# Nanobody variants against a bacterial pilin assembly protein

The target is a bacterial pilin assembly protein, possibly a single domain of it: MNAKQFVENWVKLRSELLLSFMNAHEESEVAARIAALELTPKQHEQLRAILDSVLRDTMYTLLLGLDGAASIGGEQQTYTLHDESGNLISDCGELEAAAWEAFHGQDQAPEGD

The starting nanobody, numbered sequentially along the chain: QVQLQESGGGLVQAGGSLKLSCTASGLTFSKYSMGWFRQIARKKREFVASIWSLLGMTNYLDSVKGRFIISRDDAKNTLYLQMNSLKPEDTAVYYCAALEGPYGSSLDERYDYWGQGTQVTVSS

All structures and outcomes here are computed predictions, and none is a measurement.

## 1. Y103I

The starting design is the first reference. Its Y103, in CDR3, lies against target D57 and Y60 and hydrogen-bonds to D57. As a result of Y103I, predicted affinity is neither gained nor lost, so the reference stays.

Isoleucine keeps the contact with target Y60 but loses D57, while binder W52 now reaches target T61. The tyrosine's hydrogen bond appears dispensable.

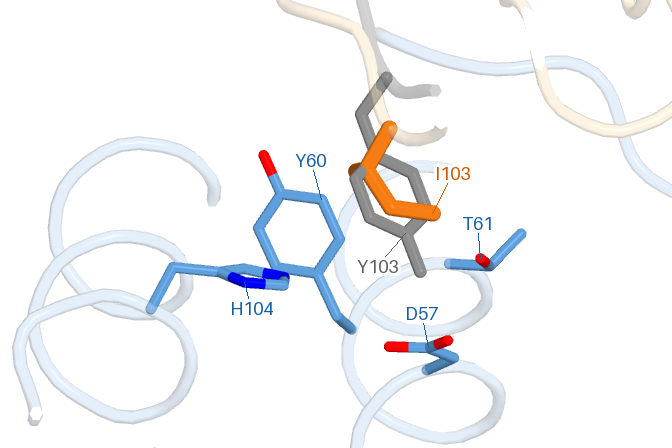
Y103I with target D57, Y60, T61 and H104; in the close-ups the old side chain is gray, the new one orange and the target blue. Only one of the repeated predictions is pictured each time, with dashes for its possible hydrogen bonds; the text follows the consensus of the predictions, so the two can differ.

## 2. G104D/L107K

In CDR3, G104 only grazes target L64 and E96, while L107 rests against E96 and A97. Computed for G104D/L107K: weaker binding, and both replacements are dropped.

The variant has no reliably placed complex, so its contacts are unknown. Aspartate could crowd the glycine's space or repel target E96, and lysine may suit A97 poorly, but their effects cannot be separated.

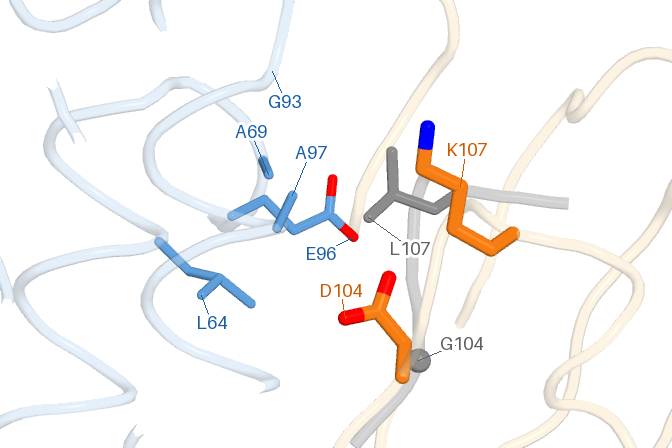
G104D/L107K with target L64, A69, G93, E96 and A97.

## 3. R110T

R110, in CDR3, leans on the ring of target W100. The R110T variant is predicted to be about as able to bind as the reference, and is not kept.

Threonine still touches W100, binder L99 joins it there, and binder W52 reaches target T61. In this background, that helical patch seems to need neither a long side chain nor a positive charge.

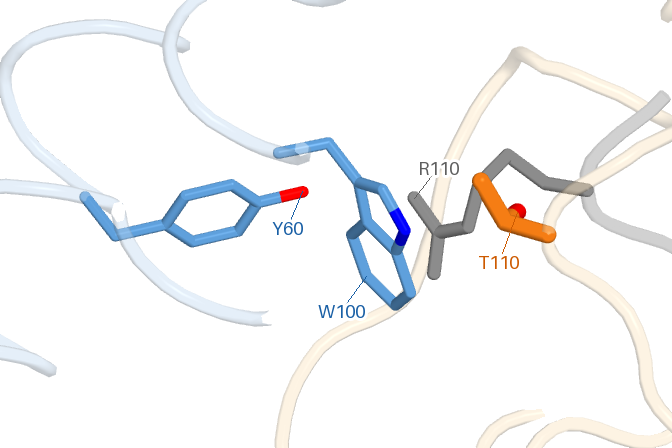
R110T with target Y60 and W100.

## 4. D112V

The binder's D112, in CDR3, has no lasting contact with the target. With D112V, the nanobody is expected to bind much as the reference does, so aspartate stays.

Valine makes no regular contact either, which probably explains why exchanging a charge for a hydrophobic group matters so little.

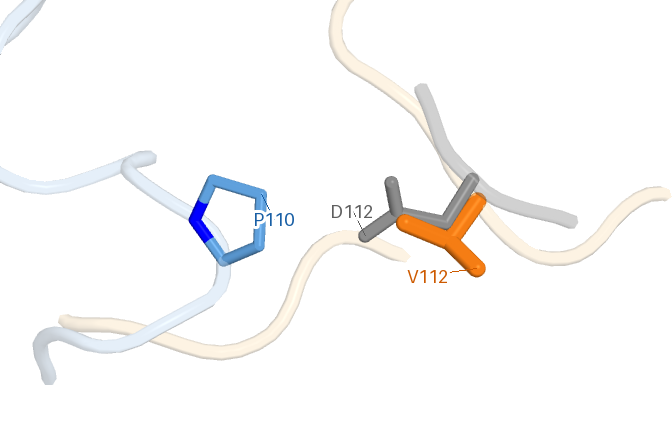
D112V with target P110.

## 5. E100R

Here E100R is examined, at a CDR3 position that does not consistently touch the target. Predicted binding is essentially unaffected, and the reference stands.

Arginine forms salt bridges with E111 and D113 in the target's acidic tail, and binder T28 and Y32 also hydrogen-bond to D113. The charges match, but exposed salt bridges to a probably mobile chain end may barely repay the cost of holding it still.

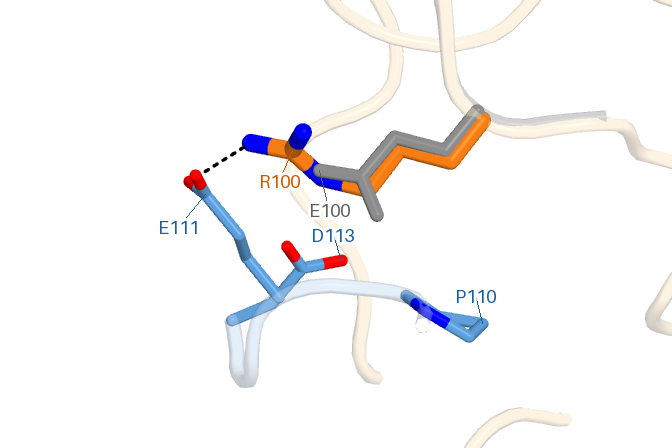
E100R with target P110, E111 and D113.

## 6. T58L

T58, in CDR2, hydrogen-bonds through its backbone to S71 in a target loop. T58L brings neither a gain nor a loss in modelled affinity and is set aside.

Leucine keeps that bond and adds nothing. A main-chain interaction can survive a change of side chain, which likely accounts for the tie.

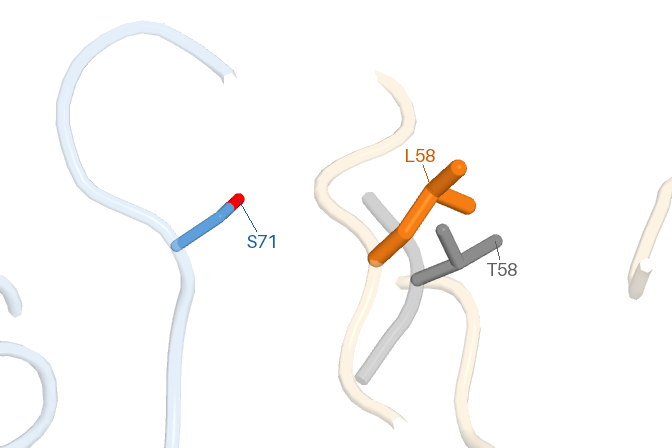
T58L with target S71.

## 7. S105H

S105, in CDR3, hydrogen-bonds to E96 on a target helix. Computed for S105H: weaker binding, so serine is retained.

No dependable binding geometry emerges. A small hydroxyl is a good partner for a nearby carboxylate, and an imidazole ring may be too bulky to take its place.

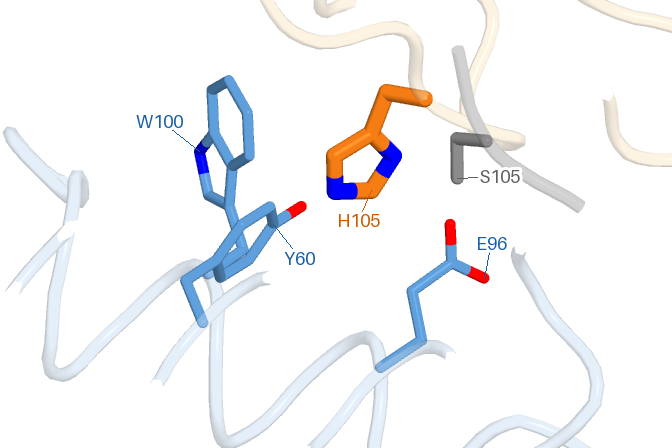
S105H with target Y60, E96 and W100.

## 8. Y103F/L107I

Binder Y103 touches target D57 and Y60, with a hydrogen bond to D57, and binder L107 touches E96 and A97. Y103F/L107I is predicted to leave the nanobody about as able to bind, and neither replacement is carried forward.

Phenylalanine cannot make the hydrogen bond but lies against target D57, Y60 and H104, while isoleucine only brushes A97. In CDR2, T58 pairs backbone to backbone with target S71, and N59 trades its contacts with A70 and S71 for a hydrogen bond to Q76. Either these changes are all minor or they cancel.

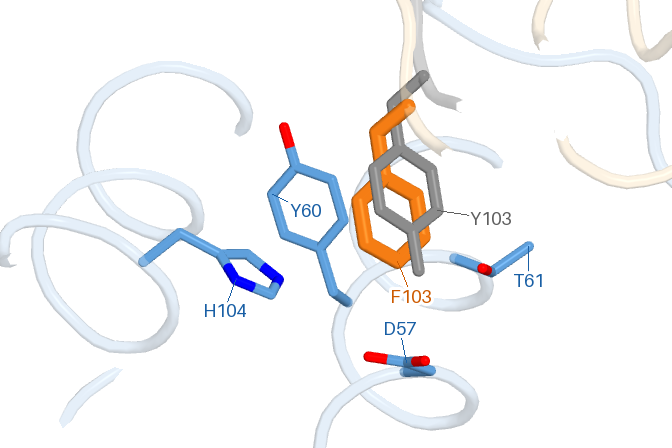
Y103F with target D57, Y60, T61 and H104.

## 9. S105R

This replacement again removes the binder serine that hydrogen-bonds to target E96. With S105R, the nanobody is predicted to bind more loosely, and the reference is unchanged.

The complex is too uncertain to read contacts from. Arginine could in principle pair with glutamate, but taken with S105H, the result suggests that small size matters more here than complementary charge.

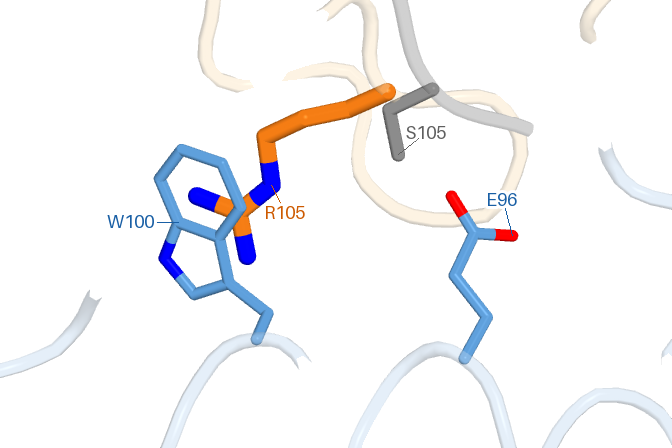
S105R with target E96 and W100.

## 10. W52F

Here W52F is examined, at a CDR2 position that sits against target L64 and A70. Predicted binding is enhanced, and this variant becomes the reference.

Phenylalanine keeps both hydrophobic contacts. Binder T58 gains a backbone pairing with target S71, N59 exchanges A70 and S71 for a hydrogen bond to Q76, and L107 loses A97. The smaller ring may fit the patch more comfortably. However, the same CDR2 shift accompanies Y103F/L107I without benefit, so it cannot alone explain the gain.

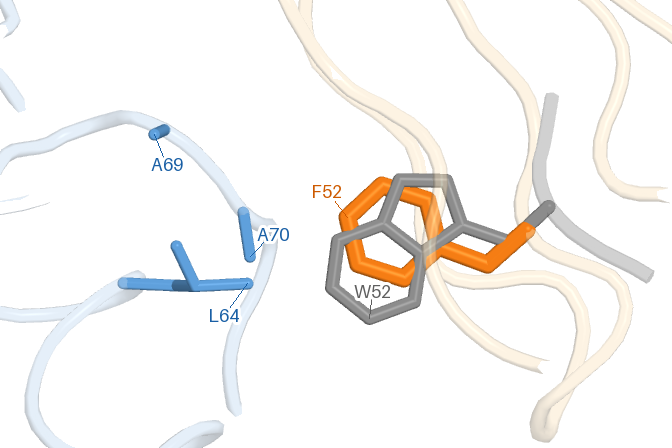
W52F with target L64, A69 and A70.

## 11. R110E

In the W52F reference, binder R110 touches target W100 and also hydrogen-bonds to target Y60. As a result of R110E, predicted affinity is lost, so arginine stays.

Glutamate still touches W100, but the bond to Y60 goes, as does the one between binder S105 and target E96. A negative charge close to E96 may unsettle this part of CDR3.

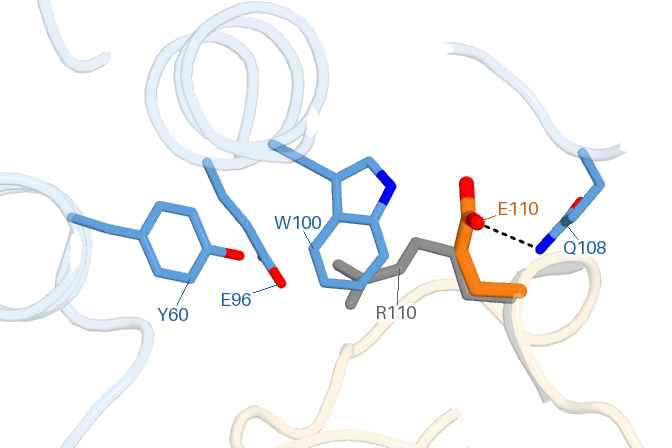
R110E with target Y60, E96, W100 and Q108.

## 12. M57S/R110H

Binder M57, in CDR2, now rests on target T61, while R110 contacts target Y60 and W100. Computed for M57S/R110H: weaker binding, and the pair is discarded.

Serine makes no lasting contact, and histidine keeps W100 without bonding to Y60. Binder F52 loses target L64, and T58 loses its backbone pairing with S71. New contacts from binder N59, L99 and L107 to target Q76, W100 and E96, respectively, apparently do not compensate. A loosened CDR2 is a plausible cause, though neither replacement is tested alone.

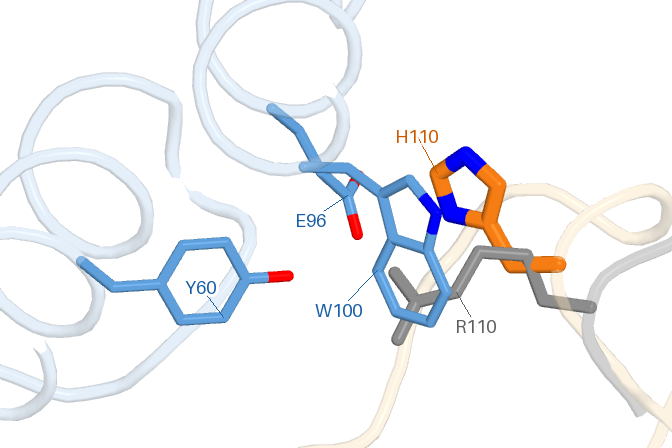
R110H with target Y60, E96 and W100.

## 13. R110G

Glycine removes the binder side chain that reaches target Y60 and W100. The R110G variant is predicted to be less able to bind and is not adopted.

Both contacts vanish and binder S105 again loses its bond to target E96, although Y103 picks up target T61. Leaving W100 uncovered and making CDR3 more flexible could both contribute.

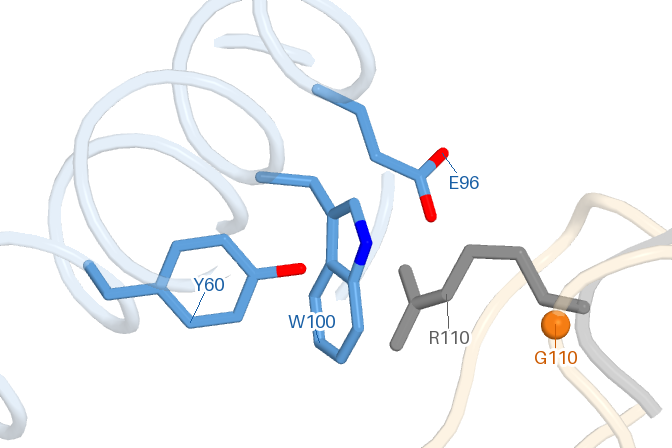
R110G with target Y60, E96 and W100.

## 14. T58Y

Binder T58 holds target S71 through backbone hydrogen bonds. With T58Y, the nanobody is predicted to bind more tightly, making W52F/T58Y the reference.

Tyrosine preserves those bonds, lies against S71 and hydrogen-bonds to the backbone of target G74. Unlike the leucine tried earlier, it offers a flat ring with a polar tip, which probably lets it engage more of this loop.

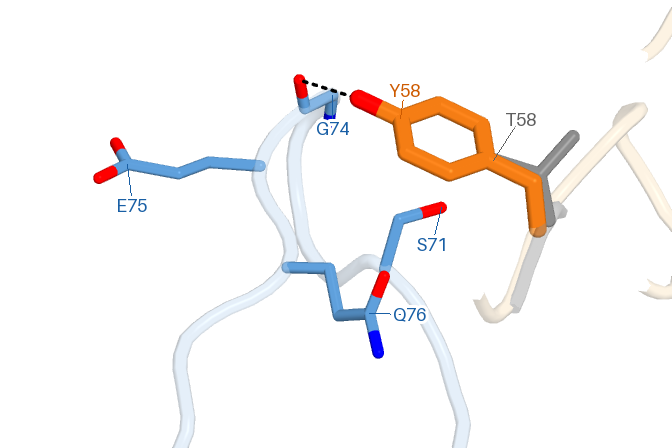
T58Y with target S71, G74, E75 and Q76.

## 15. K31E

Here K31E is examined, at a CDR1 position with no persistent target contact. Modelled binding is essentially unaffected, so lysine stays.

Glutamate finds no partner either. The position seems too peripheral for even a charge reversal to register.

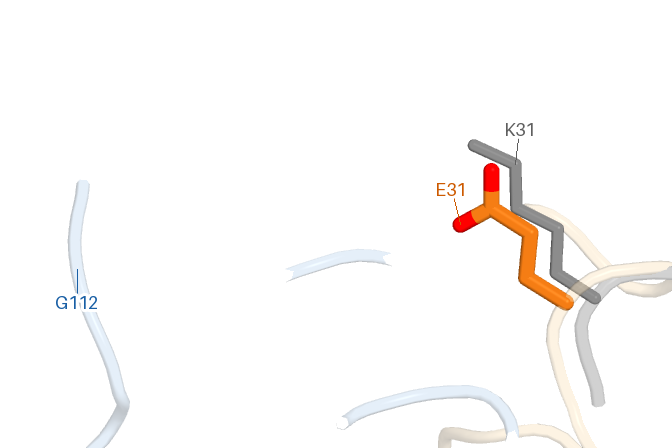
K31E with target G112.

## 16. M57N

Binder M57 lies against T61 on a target helix. As a result of M57N, a great deal of predicted affinity is lost, and methionine is retained.

Asparagine leaves T61 and hydrogen-bonds to the side chain and backbone of target S71, while binder Y58 loses a backbone bond to that residue. The new polar bonds seem a poor trade for methionine's long nonpolar reach, and may compete with the existing ones. This also fits the M57S/R110H result.

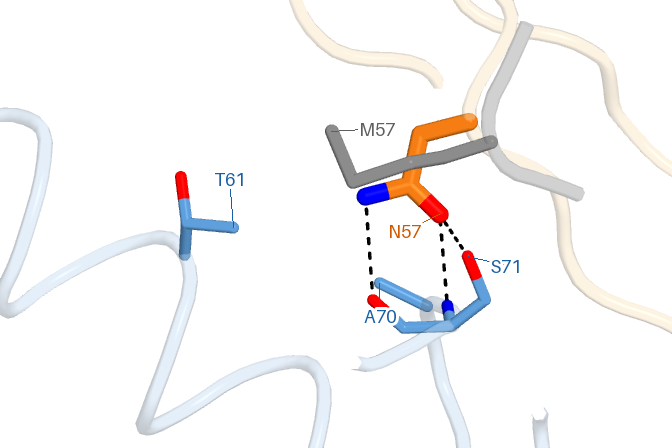
M57N with target T61, A70 and S71.

## 17. F52V

Binder F52 covers target L64 and A70. Computed for F52V: much weaker binding, so phenylalanine stays.

Valine makes no sustained contact with the target. It is hydrophobic but evidently too short, and probably leaves a gap that either aromatic ring can fill.

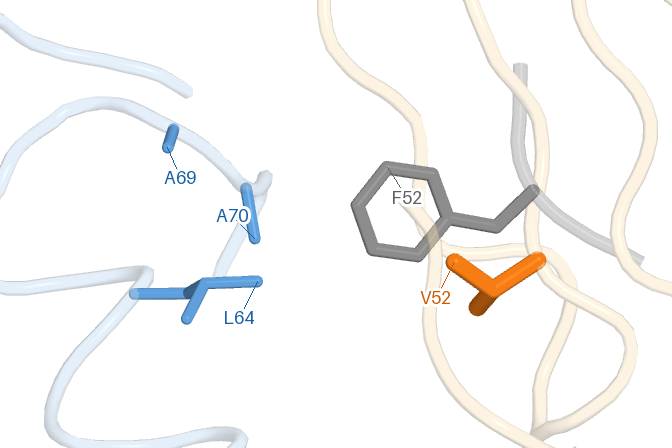
F52V with target L64, A69 and A70.

## 18. Y103H/R110H

In this reference, binder Y103 hydrogen-bonds to target D57 and touches target Y60, while R110 contacts only W100. The Y103H/R110H variant is predicted to be better able to bind and becomes the reference.

H103 nestles among target D57, Y60, T61 and L64 and hydrogen-bonds to T61. H110 keeps W100, which binder L99 now touches too. A compact polar ring at 103 may fit this helix face better than tyrosine, but neither replacement is isolated, so the credit belongs to the pair.

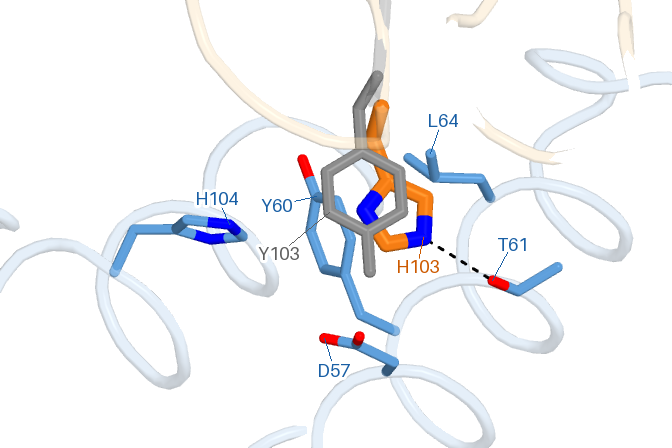
Y103H with target D57, Y60, T61, L64 and H104.

## 19. L107R

Binder L107 now rests against target A97. With L107R, the nanobody is expected to bind about as well as the reference, so leucine stays.

Arginine only skims A97, suggesting that this contact contributes little. Its tolerance of a positive charge also hints that G104D is the more disruptive half of G104D/L107K, although the backgrounds differ.

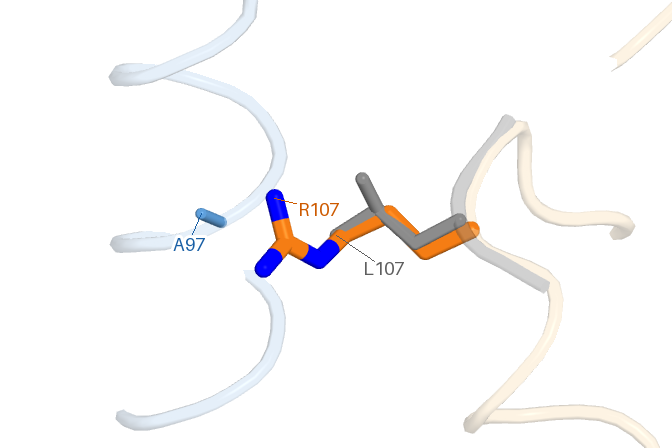
L107R with target A97.

## The best design

The best design carries W52F/T58Y/Y103H/R110H. It is predicted to bind far better than the start, and its interface is modelled with confidence.

Its sequence is: QVQLQESGGGLVQAGGSLKLSCTASGLTFSKYSMGWFRQIARKKREFVASIFSLLGMYNYLDSVKGRFIISRDDAKNTLYLQMNSLKPEDTAVYYCAALEGPHGSSLDEHYDYWGQGTQVTVSS

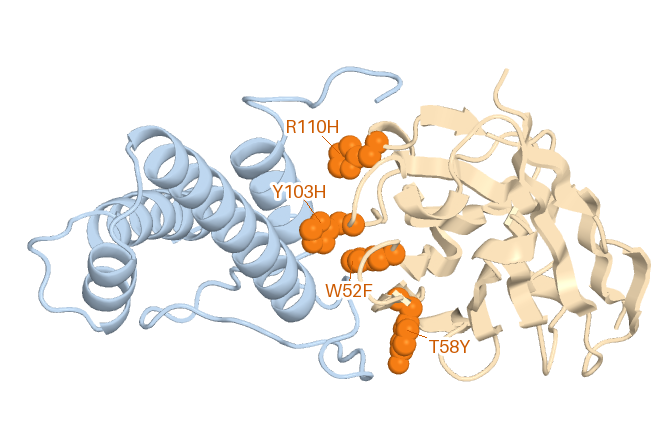
The whole final complex, with the target pale blue, the binder pale orange and the side chains that differ from the start as orange spheres.

## What this target wants from a binder

In CDR2, the predictions favor an aromatic ring at 52 over target L64 and A70, with phenylalanine ahead of tryptophan and valine far behind. They favor methionine at 57 against target T61, and tyrosine at 58, which adds to the backbone pairing with S71 by reaching G74. Binder N59 and framework residues Y60, D62 and K65 hold the rest of that target loop at A69, Q76 and T78, though none is varied here.

In CDR3, they favor keeping the small serine at 105, which hydrogen-bonds to target E96 alongside S106, and tentatively the glycine at 104. Histidines at 103 and 110 are favored as a pair, the first against the target helix from D57 to L64 and the second beside binder L99 on target W100.

The predictions argue against short side chains at binder position 52, short polar ones at 57, bulky ones at 105, and glutamate or glycine at 110. The replacements tried at 31, 100 and 112, including salt bridges to the target's tail, bring no predicted benefit, and neither does arginine at 107.